An aspartate on a short loop, a few residues ahead of a helical phenylalanine and histidine, marks this site on the antibiotic biosynthesis monooxygenase from Aliikangiella. The binder is an antibody Fv, numbered sequentially along each chain. Every structure and every shift in binding described here comes from computation, and none has been checked by measurement.

Target sequence: MIRVIIERQINDGCFHDYLDLIRRARKQATAIDGFIAGELLHEKSNENHAVIISSWENCESWESWLNSEERKAVMSDMRPLLENDEKITVLESSQLLS

Starting design: VH: QVQLQQSGADLVRPGASVKLSCTASGFTITDDYIHWVKQRPEQGLEWIGRIFTLFDETKYAPKFQDKATLTADTSSNTAYLQLSSLTSEDTAVYYCGRFDKSASWGQGTTLTVSS VL: DIVMTQSQKLMSTSVGDRVSITCKASQIVNVLLAWYQQKPGQSPKPLIYLASNRHTGVPDRFTGSGSGTDFTLTINNVQSDDLADYFCLQLKNSPYTFGAGTKLELK

Backbone model:
């Protein structure tokens, strides 16, 4: 199991359009084999700093979504709503705390 | 069908306050920003501010910060614009609307401030 | 405040013509630019969002283009129903600001 953190700074006033895209993306991602869970969060003091924390069975499942035509279409619609490029961090358990 | 229905035309005296309404159908006002815009023939369109109840957020253009108050009643699916200390400069058509991909505007409310 | 300049206040045209209405921002707005149509006694009608995307129901003869500071609304094959005022709106920075408008009328 891996975790993927996606950070985005949404242009002021664009959060509704962003939410609509995330609803579409979530429906599509849940259909990918190896998707486990996902949660959309925002920074409490900066609501336009959106964070997705997702869990996938393995890197191959995540990369299947990342490189899908469905995700590419969502990202094409999303890019104008962002102040800058998204930051993606792929994480695995360090096994040091279990 | 998405619709924003605004309150009817109003004639008020200088110094009074007025509260204009904007009732949404086909969507829930908690789901989007509701913007307010003032239109005068010689001054064009001016953005007054917006309300987004999801974040408990209101934002105003600086020139309207002491003139306008934006509120919403989620139970009636209605947004409000209150204008205080009315002068002849407040005579205008006022619109509520959404600005994004789902953009739609109310029919406008004509406010006349006259002695 | 970002100033939106529509240099042409009035444009005269004929049915069937191609017209281009311009809008220039005083600061970079990327593609956070919308176009509206307004006829007398009516509310503004959304035409274009994010500089180039047509709203539902807008004929494909309306085309938005540009990014950064320079934007164009092009109307191909002008119809009599297209005679109206046209406004740009920037959505990059609060306060959001409109152009002063361009009136399109028949010769």
């Amino acid at each position: 199991m891996i975790r993927v953190i996606i950070e985005r700074q949404i242009n002021d006033g664009c959060f509704h359009d962003y939410l609509d895209l995330i609803r579409r993306a979530r429906k599509q991602a849940t259909a990918i084999d190896g998707f486990i869970a996902g949660e959309l969060l925002h920074e409490k003091s900066n609501e336009n700093h959106a964070v997705i924390i997702s869990s996938w069975e393995n890197c191959e499942s995540w990369e299947s979504w990342l490189n899908s035509e469905e995700r590419k279409a969502v990202m094409s619609d999303m890019r104008p709503l962002l102040e800058n490029d998204e930051k993606i961090t792929v994480l695995e358990s360090s096994q040091l705390l279990s | 069908q998405v619709q924003l229905q605004q309150s009817g035309a109003d004639l008020v005296r200088p110094g009074a306050s007025v509260k204009l309404s904007c009732t949404a159908s086909g969507f829930t006002i908690t789901d989007d920003y509701i913007h307010w815009v003032k239109q005068r023939p010689e001054q064009g369109l001016e953005w007054i501010g917006r309300i987004f109840t999801l974040f408990d957020e209101t934002k105003y253009a600086p020139k309207f910060q002491d003139k306008a108050t934006l509120t919403a009643d989620t139970s009636s699916n209605t947004a409000y614009l209150q204008l205080s200390s009315l002068t002849s400069e407040d005579t205008a058509v006022y619109y509520c609307g959404r600005f994004d991909k789902s953009a739609s505007w109310g029919q406008g409310t004509t406010l006349t401030v006259s002695s | 405040d970002i100033v939106m300049t529509q240099s042409q206040k009035l444009m005269s045209t004929s049915v069937g013509d191609r017209v281009s209405i311009t809008c220039k921002a005083s600061q970079i707005v990327n593609v956070l630019l919308a176009w509206y149509q307004q006829k007398p006694g009516q509310s503004p009608k959304p035409l274009i969002y994010l500089a180039s995307n047509r709203h539902t129901g807008v004929p494909d003869r309306f085309t938005g283009s540009g990014s950064g500071t320079d934007f164009t609304l092009t109307i191909n094959n002008v119809q009599s129903d297209d005679l109206a005022d046209y406004f740009c709106l920037q959505l990059k920075n609060s306060p959001y600001t409109f152009g002063a408008g361009t009136k399109l009328e028949l010769k």

In the starting design, which serves as the first lead, heavy R50 and K59 form salt bridges with that aspartate, target D12, while light Y96 hydrogen-bonds to its backbone. Heavy Y33 lies against target G13, heavy D31 and D32 hydrogen-bond to target H16, and heavy F55 nestles among target F15, H42 and E47. Light V31 and L50 rest on target P80, and light L32 on target N11. Heavy E57 and D100 sit near like charges, target D12 and D17 respectively.

On a quick computational pass, heavy F55N seems to hurt binding badly. A small amide replaces the CDR-H2 ring that meets target F15, H42 and E47, and no reliable bound arrangement emerges. The likely cost is the broad nonpolar surface that suits these neighbors.

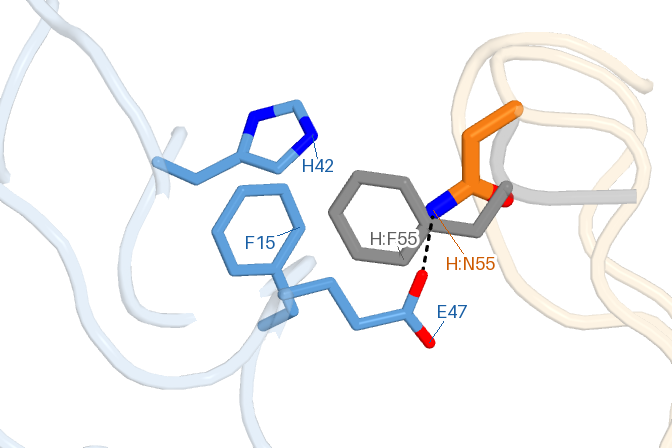
Heavy F55N beside target F15, H42 and E47, with the old side chain gray, the new one orange and target residues blue. Only one of the repeated predictions is pictured each time, with dashes for its possible hydrogen bonds; the discussion ignores those that don't recur across predictions.

The predicted effect of heavy R50Y+K59N+D100P, judged against the current lead, is a large reduction in binding. Both positive partners of target D12 disappear, while proline removes the charge near target D17 but constrains the CDR-H3 backbone. The complex becomes uncertain, and the blame cannot be divided among the changes.

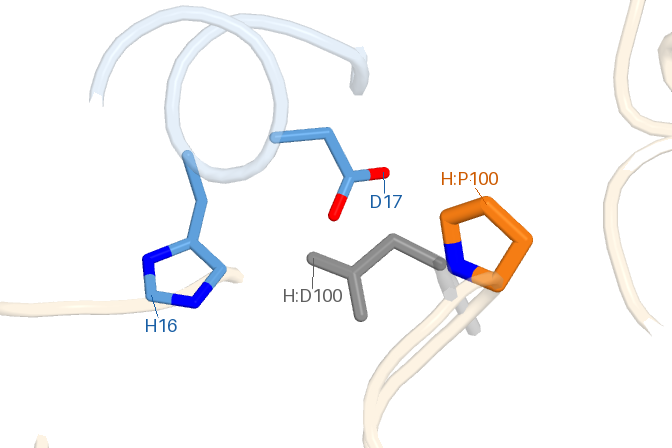
Heavy D100P with target H16 and D17.

For modelled binding, heavy R50T+D100K with light L32Q is roughly neutral, so it is not kept. Threonine gives up the salt bridge to target D12, but the new lysine hydrogen-bonds to that residue's backbone and lies along target G13 and C14. Light Q32 trades packing at target N11 for a hydrogen bond to the backbone of target P80, which light V31 no longer touches. Heavy L54 and R98 also engage target F15 and H16 respectively. Gains and losses plausibly cancel.

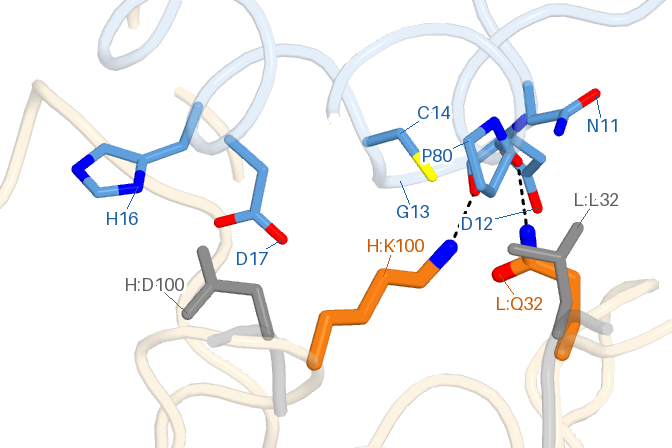
Heavy D100K and light L32Q amid target N11, D12, G13, C14, D17 and P80.

With heavy Y33I+E57V and light L32F, predicted affinity falls far below the current lead. Valine removes a like charge near target D12, but the ring over target G13 is lost and a bulkier group arrives at target N11. Without a dependable placement of the antibody, the cause stays open.

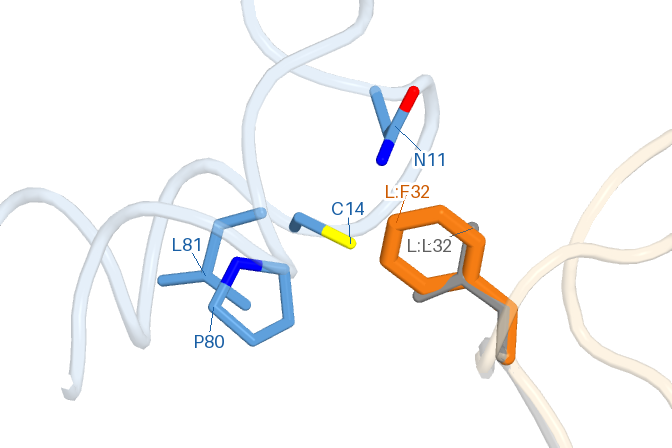
Light L32F, laid onto the earlier design's pose, near target N11, C14, P80 and L81.

Light V31I seems to diminish computed affinity. Both side chains touch target P80 from CDR-L1, so the contacts do not explain why an extra methylene is unwelcome.

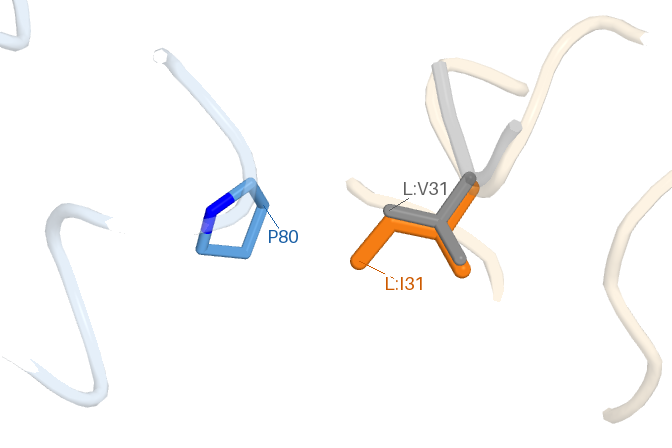
Light V31I next to target P80.

A first look at heavy F55H predicts much weaker binding. Histidine keeps a ring to offer target F15, H42 and E47, yet the model finds no convincing fit. Aromaticity alone appears insufficient when the ring is smaller and more polar.

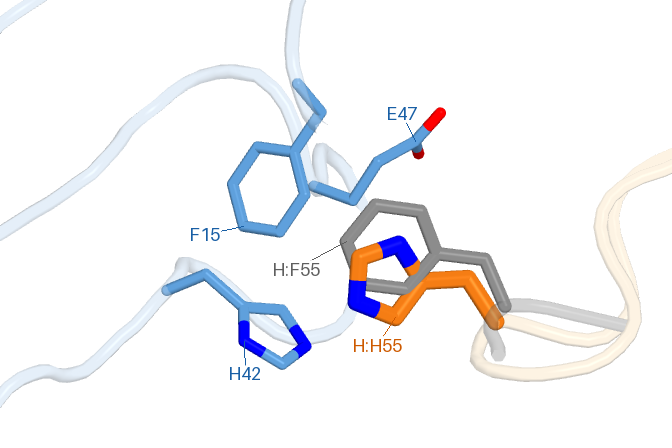
Heavy F55H with target F15, H42 and E47.

Against the current lead, the computed effect of heavy Y33R+E57R+R98F is a steep drop in binding. Arginine at heavy 57 could in principle complement target D12, but the design also replaces the tyrosine on target G13 and the arginine grazing target H16. The structure is too uncertain to show whether any new pairing forms.

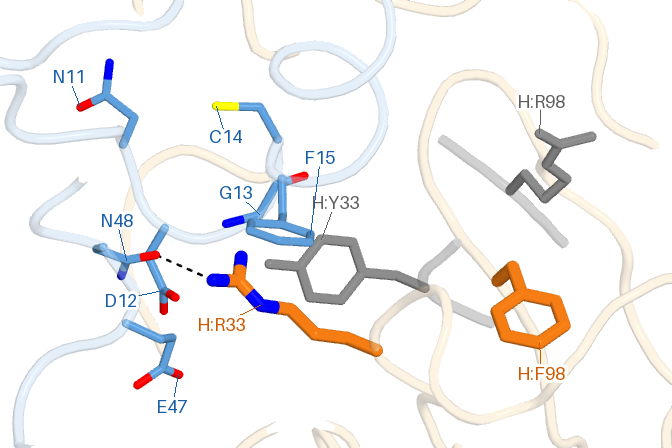
Heavy Y33R+R98F near target N11 through F15, E47 and N48.

For predicted binding, heavy Y33N is strongly detrimental. This change isolates the CDR-H1 tyrosine, and alone it leaves the complex unresolved. Target G13 has no side chain, so a flat ring can lie close to its backbone, a cover that asparagine probably cannot supply.

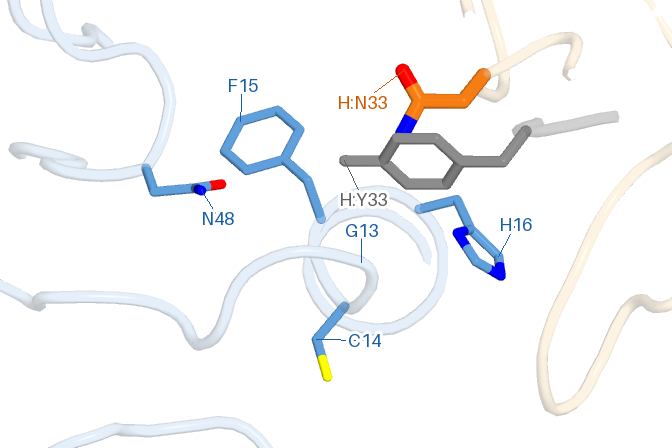
Heavy Y33N with target G13 through H16 and N48.

With light L32S, expected affinity is far lower than the current lead's. Leucine reaches target N11, whereas the serine design has no trustworthy bound geometry. A short side chain may leave a gap here, which would fit the longer glutamine being tolerated in an earlier combination.

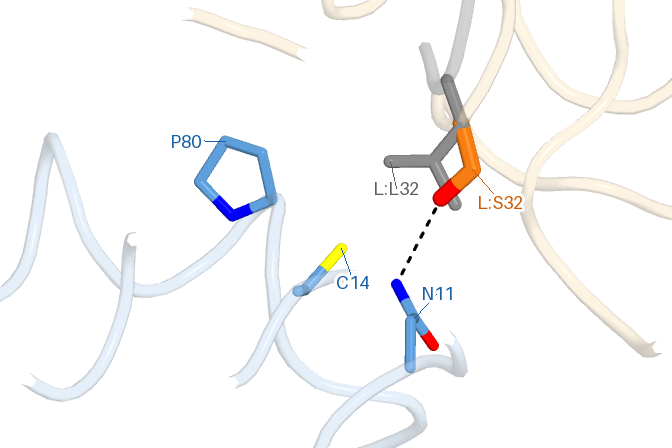
Light L32S near target N11, C14 and P80.

Heavy Y33Q+L54F with light L91A seems to cut modelled affinity sharply. The heavy and light leucines only brush target L19 and D12 respectively, and their replacements cannot be placed with confidence. Losing the tyrosine over target G13 is a plausible cause, though the other changes may contribute.

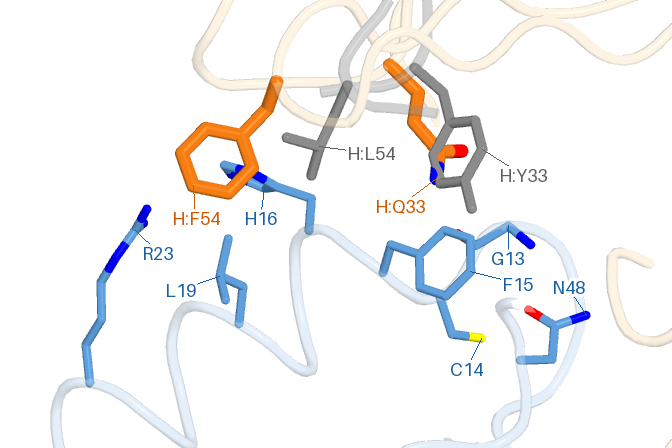
Heavy Y33Q+L54F facing target G13, F15, H16, L19 and R23.

A quick calculation suggests that heavy R50S hurts binding severely. Serine has neither the reach nor the charge to bridge to target D12, and no clear docking results. Threonine here was tolerated alongside heavy D100K and light L32Q, perhaps because that design made compensating contacts.

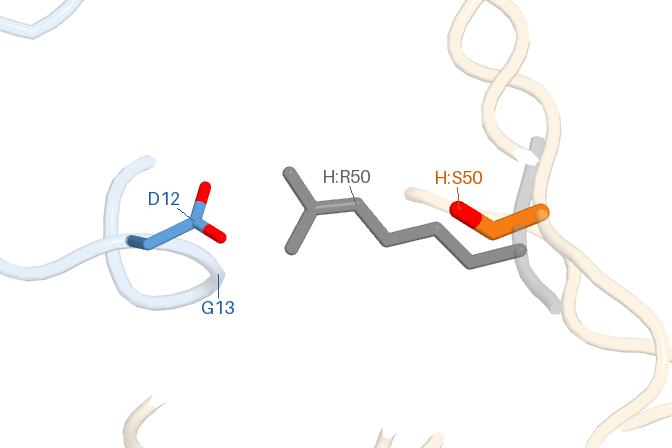
Heavy R50S beside target D12 and G13.

The predicted effect of heavy R50E+D100K with light L91I is a large loss of binding. Glutamate puts a negative charge where arginine paired with target D12, and isoleucine reshapes a marginal contact with the same residue. Repulsion is a reasonable guess, but the complex is too poorly defined to confirm it.

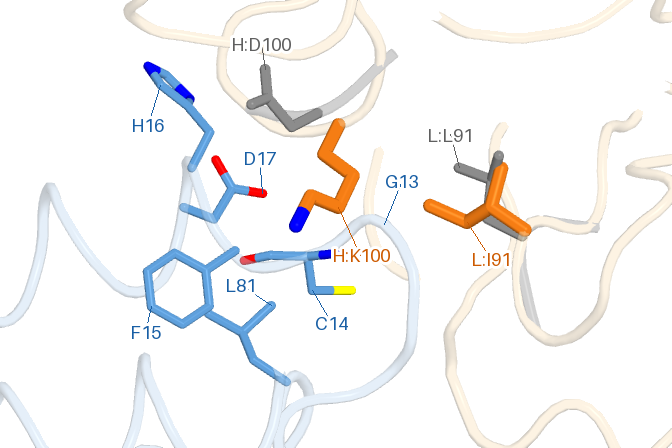
Heavy D100K and light L91I, laid onto the earlier design's pose, with target G13 through D17 and L81.

For computed binding, heavy K101R with light N30E+Y96N is beneficial, and this design becomes the current lead. Where lysine merely skimmed target D17, heavy R101 makes a backbone hydrogen bond to it, despite lying near the positive target R24. Light E30 comes just within reach of target N11 and L82, while light N96 gives up the bond to the target D12 backbone. The firmer hold on target D17 may help, but no single change can claim the gain.

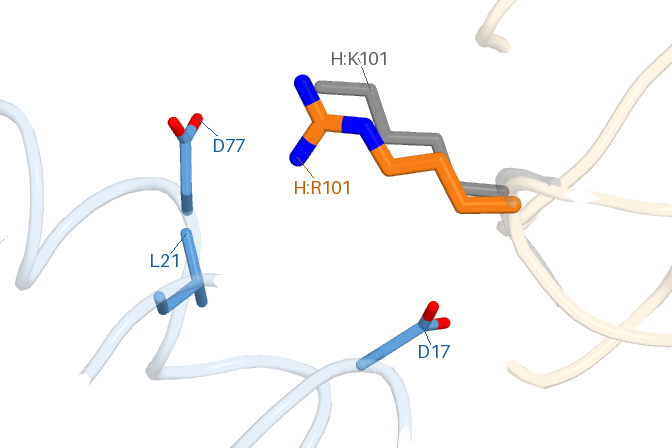
Heavy K101R with target D17, L21 and D77.

With heavy T58I added, predicted affinity rises above the current lead, and the change is carried forward. Neither threonine nor isoleucine holds a contact with the target. Elsewhere, heavy F52 settles against target F15, and salt bridges join heavy D31 to target R23 and heavy R101 to target D77. The effect is presumably indirect, perhaps through the seating of CDR-H2.

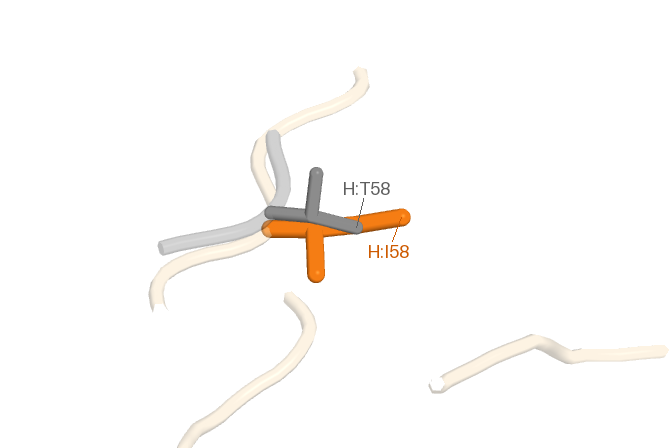
Heavy T58I, with no target residue close enough to draw.

Heavy D100N seems to enhance modelled affinity, and it joins the current lead. Aspartate pressed against the equally negative target D17, whereas asparagine keeps the packing and adds a hydrogen bond. Heavy R98 and S102 gain hydrogen bonds to target H16, although the recent salt bridges to target R23 and D77 lapse. Removing repulsion while preserving shape is the likely benefit.

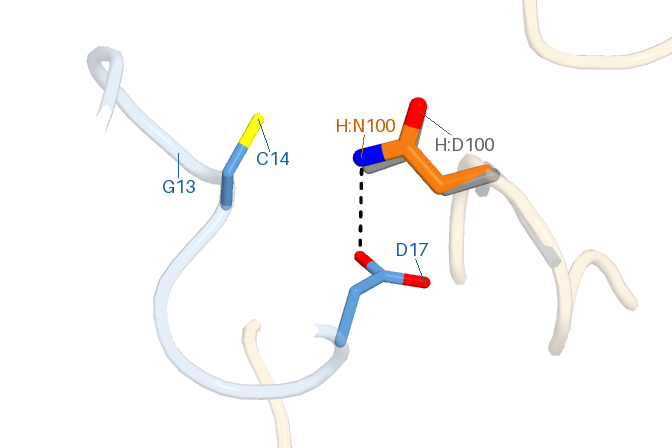
Heavy D100N beside target G13, C14 and D17.

A quick pass on heavy F55K predicts far weaker binding, so the current lead stands. Lysine still touches target F15 and hydrogen-bonds to target N48, but it leaves target H42 and E47. Hydrogen bonds also vanish from heavy D31 and R98 to target H16, and from heavy Y33 to the target F15 backbone. As with asparagine and histidine, a more polar residue appears unable to replace the phenyl ring.

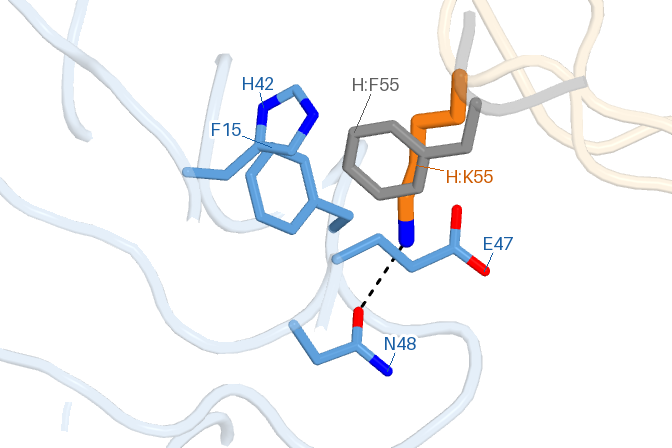
Heavy F55K with target F15, H42, E47 and N48.

The best design carries heavy T58I+D100N+K101R and light N30E+Y96N. It is predicted to bind far better than the start, with a confidently modelled interface.

Final design: VH: QVQLQQSGADLVRPGASVKLSCTASGFTITDDYIHWVKQRPEQGLEWIGRIFTLFDEIKYAPKFQDKATLTADTSSNTAYLQLSSLTSEDTAVYYCGRFNRSASWGQGTTLTVSS VL: DIVMTQSQKLMSTSVGDRVSITCKASQIVEVLLAWYQQKPGQSPKPLIYLASNRHTGVPDRFTGSGSGTDFTLTINNVQSDDLADYFCLQLKNSPNTFGAGTKLELK

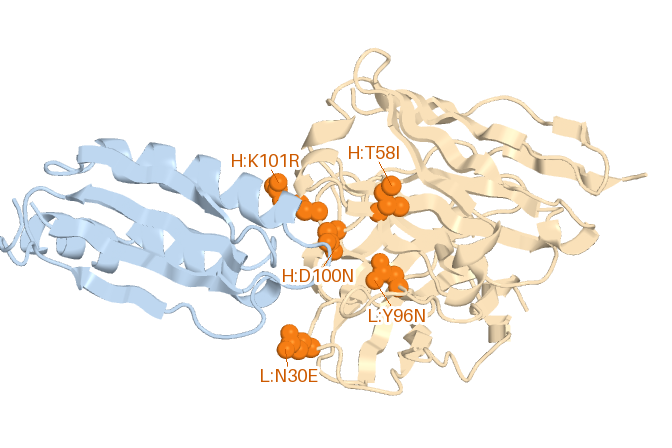
The whole final complex, with the target pale blue, the binder pale orange and side chains that differ from the start as orange spheres.

The predictions favor a binder that covers target G13 and F15 with large aromatic side chains, tyrosine at heavy 33 and phenylalanine at heavy 55, supported by heavy F52 and L54. They favor positive partners for target D12, supplied by heavy R50 and K59, with light S94 adding a hydrogen bond. Target D17 suits a neutral amide at heavy 100 and a backbone bond from heavy R101, while target H16 takes hydrogen bonds from heavy D31, R98 and S102. Light V31, L32 and L50 provide nonpolar packing around target N11, P80 and L81, and isoleucine is preferred at heavy 58 despite making no contact. The changes to avoid are polar replacements for heavy Y33 or F55, uncompensated loss of heavy R50, a negative charge beside target D17, extra bulk at light 31 and a small polar side chain at light 32.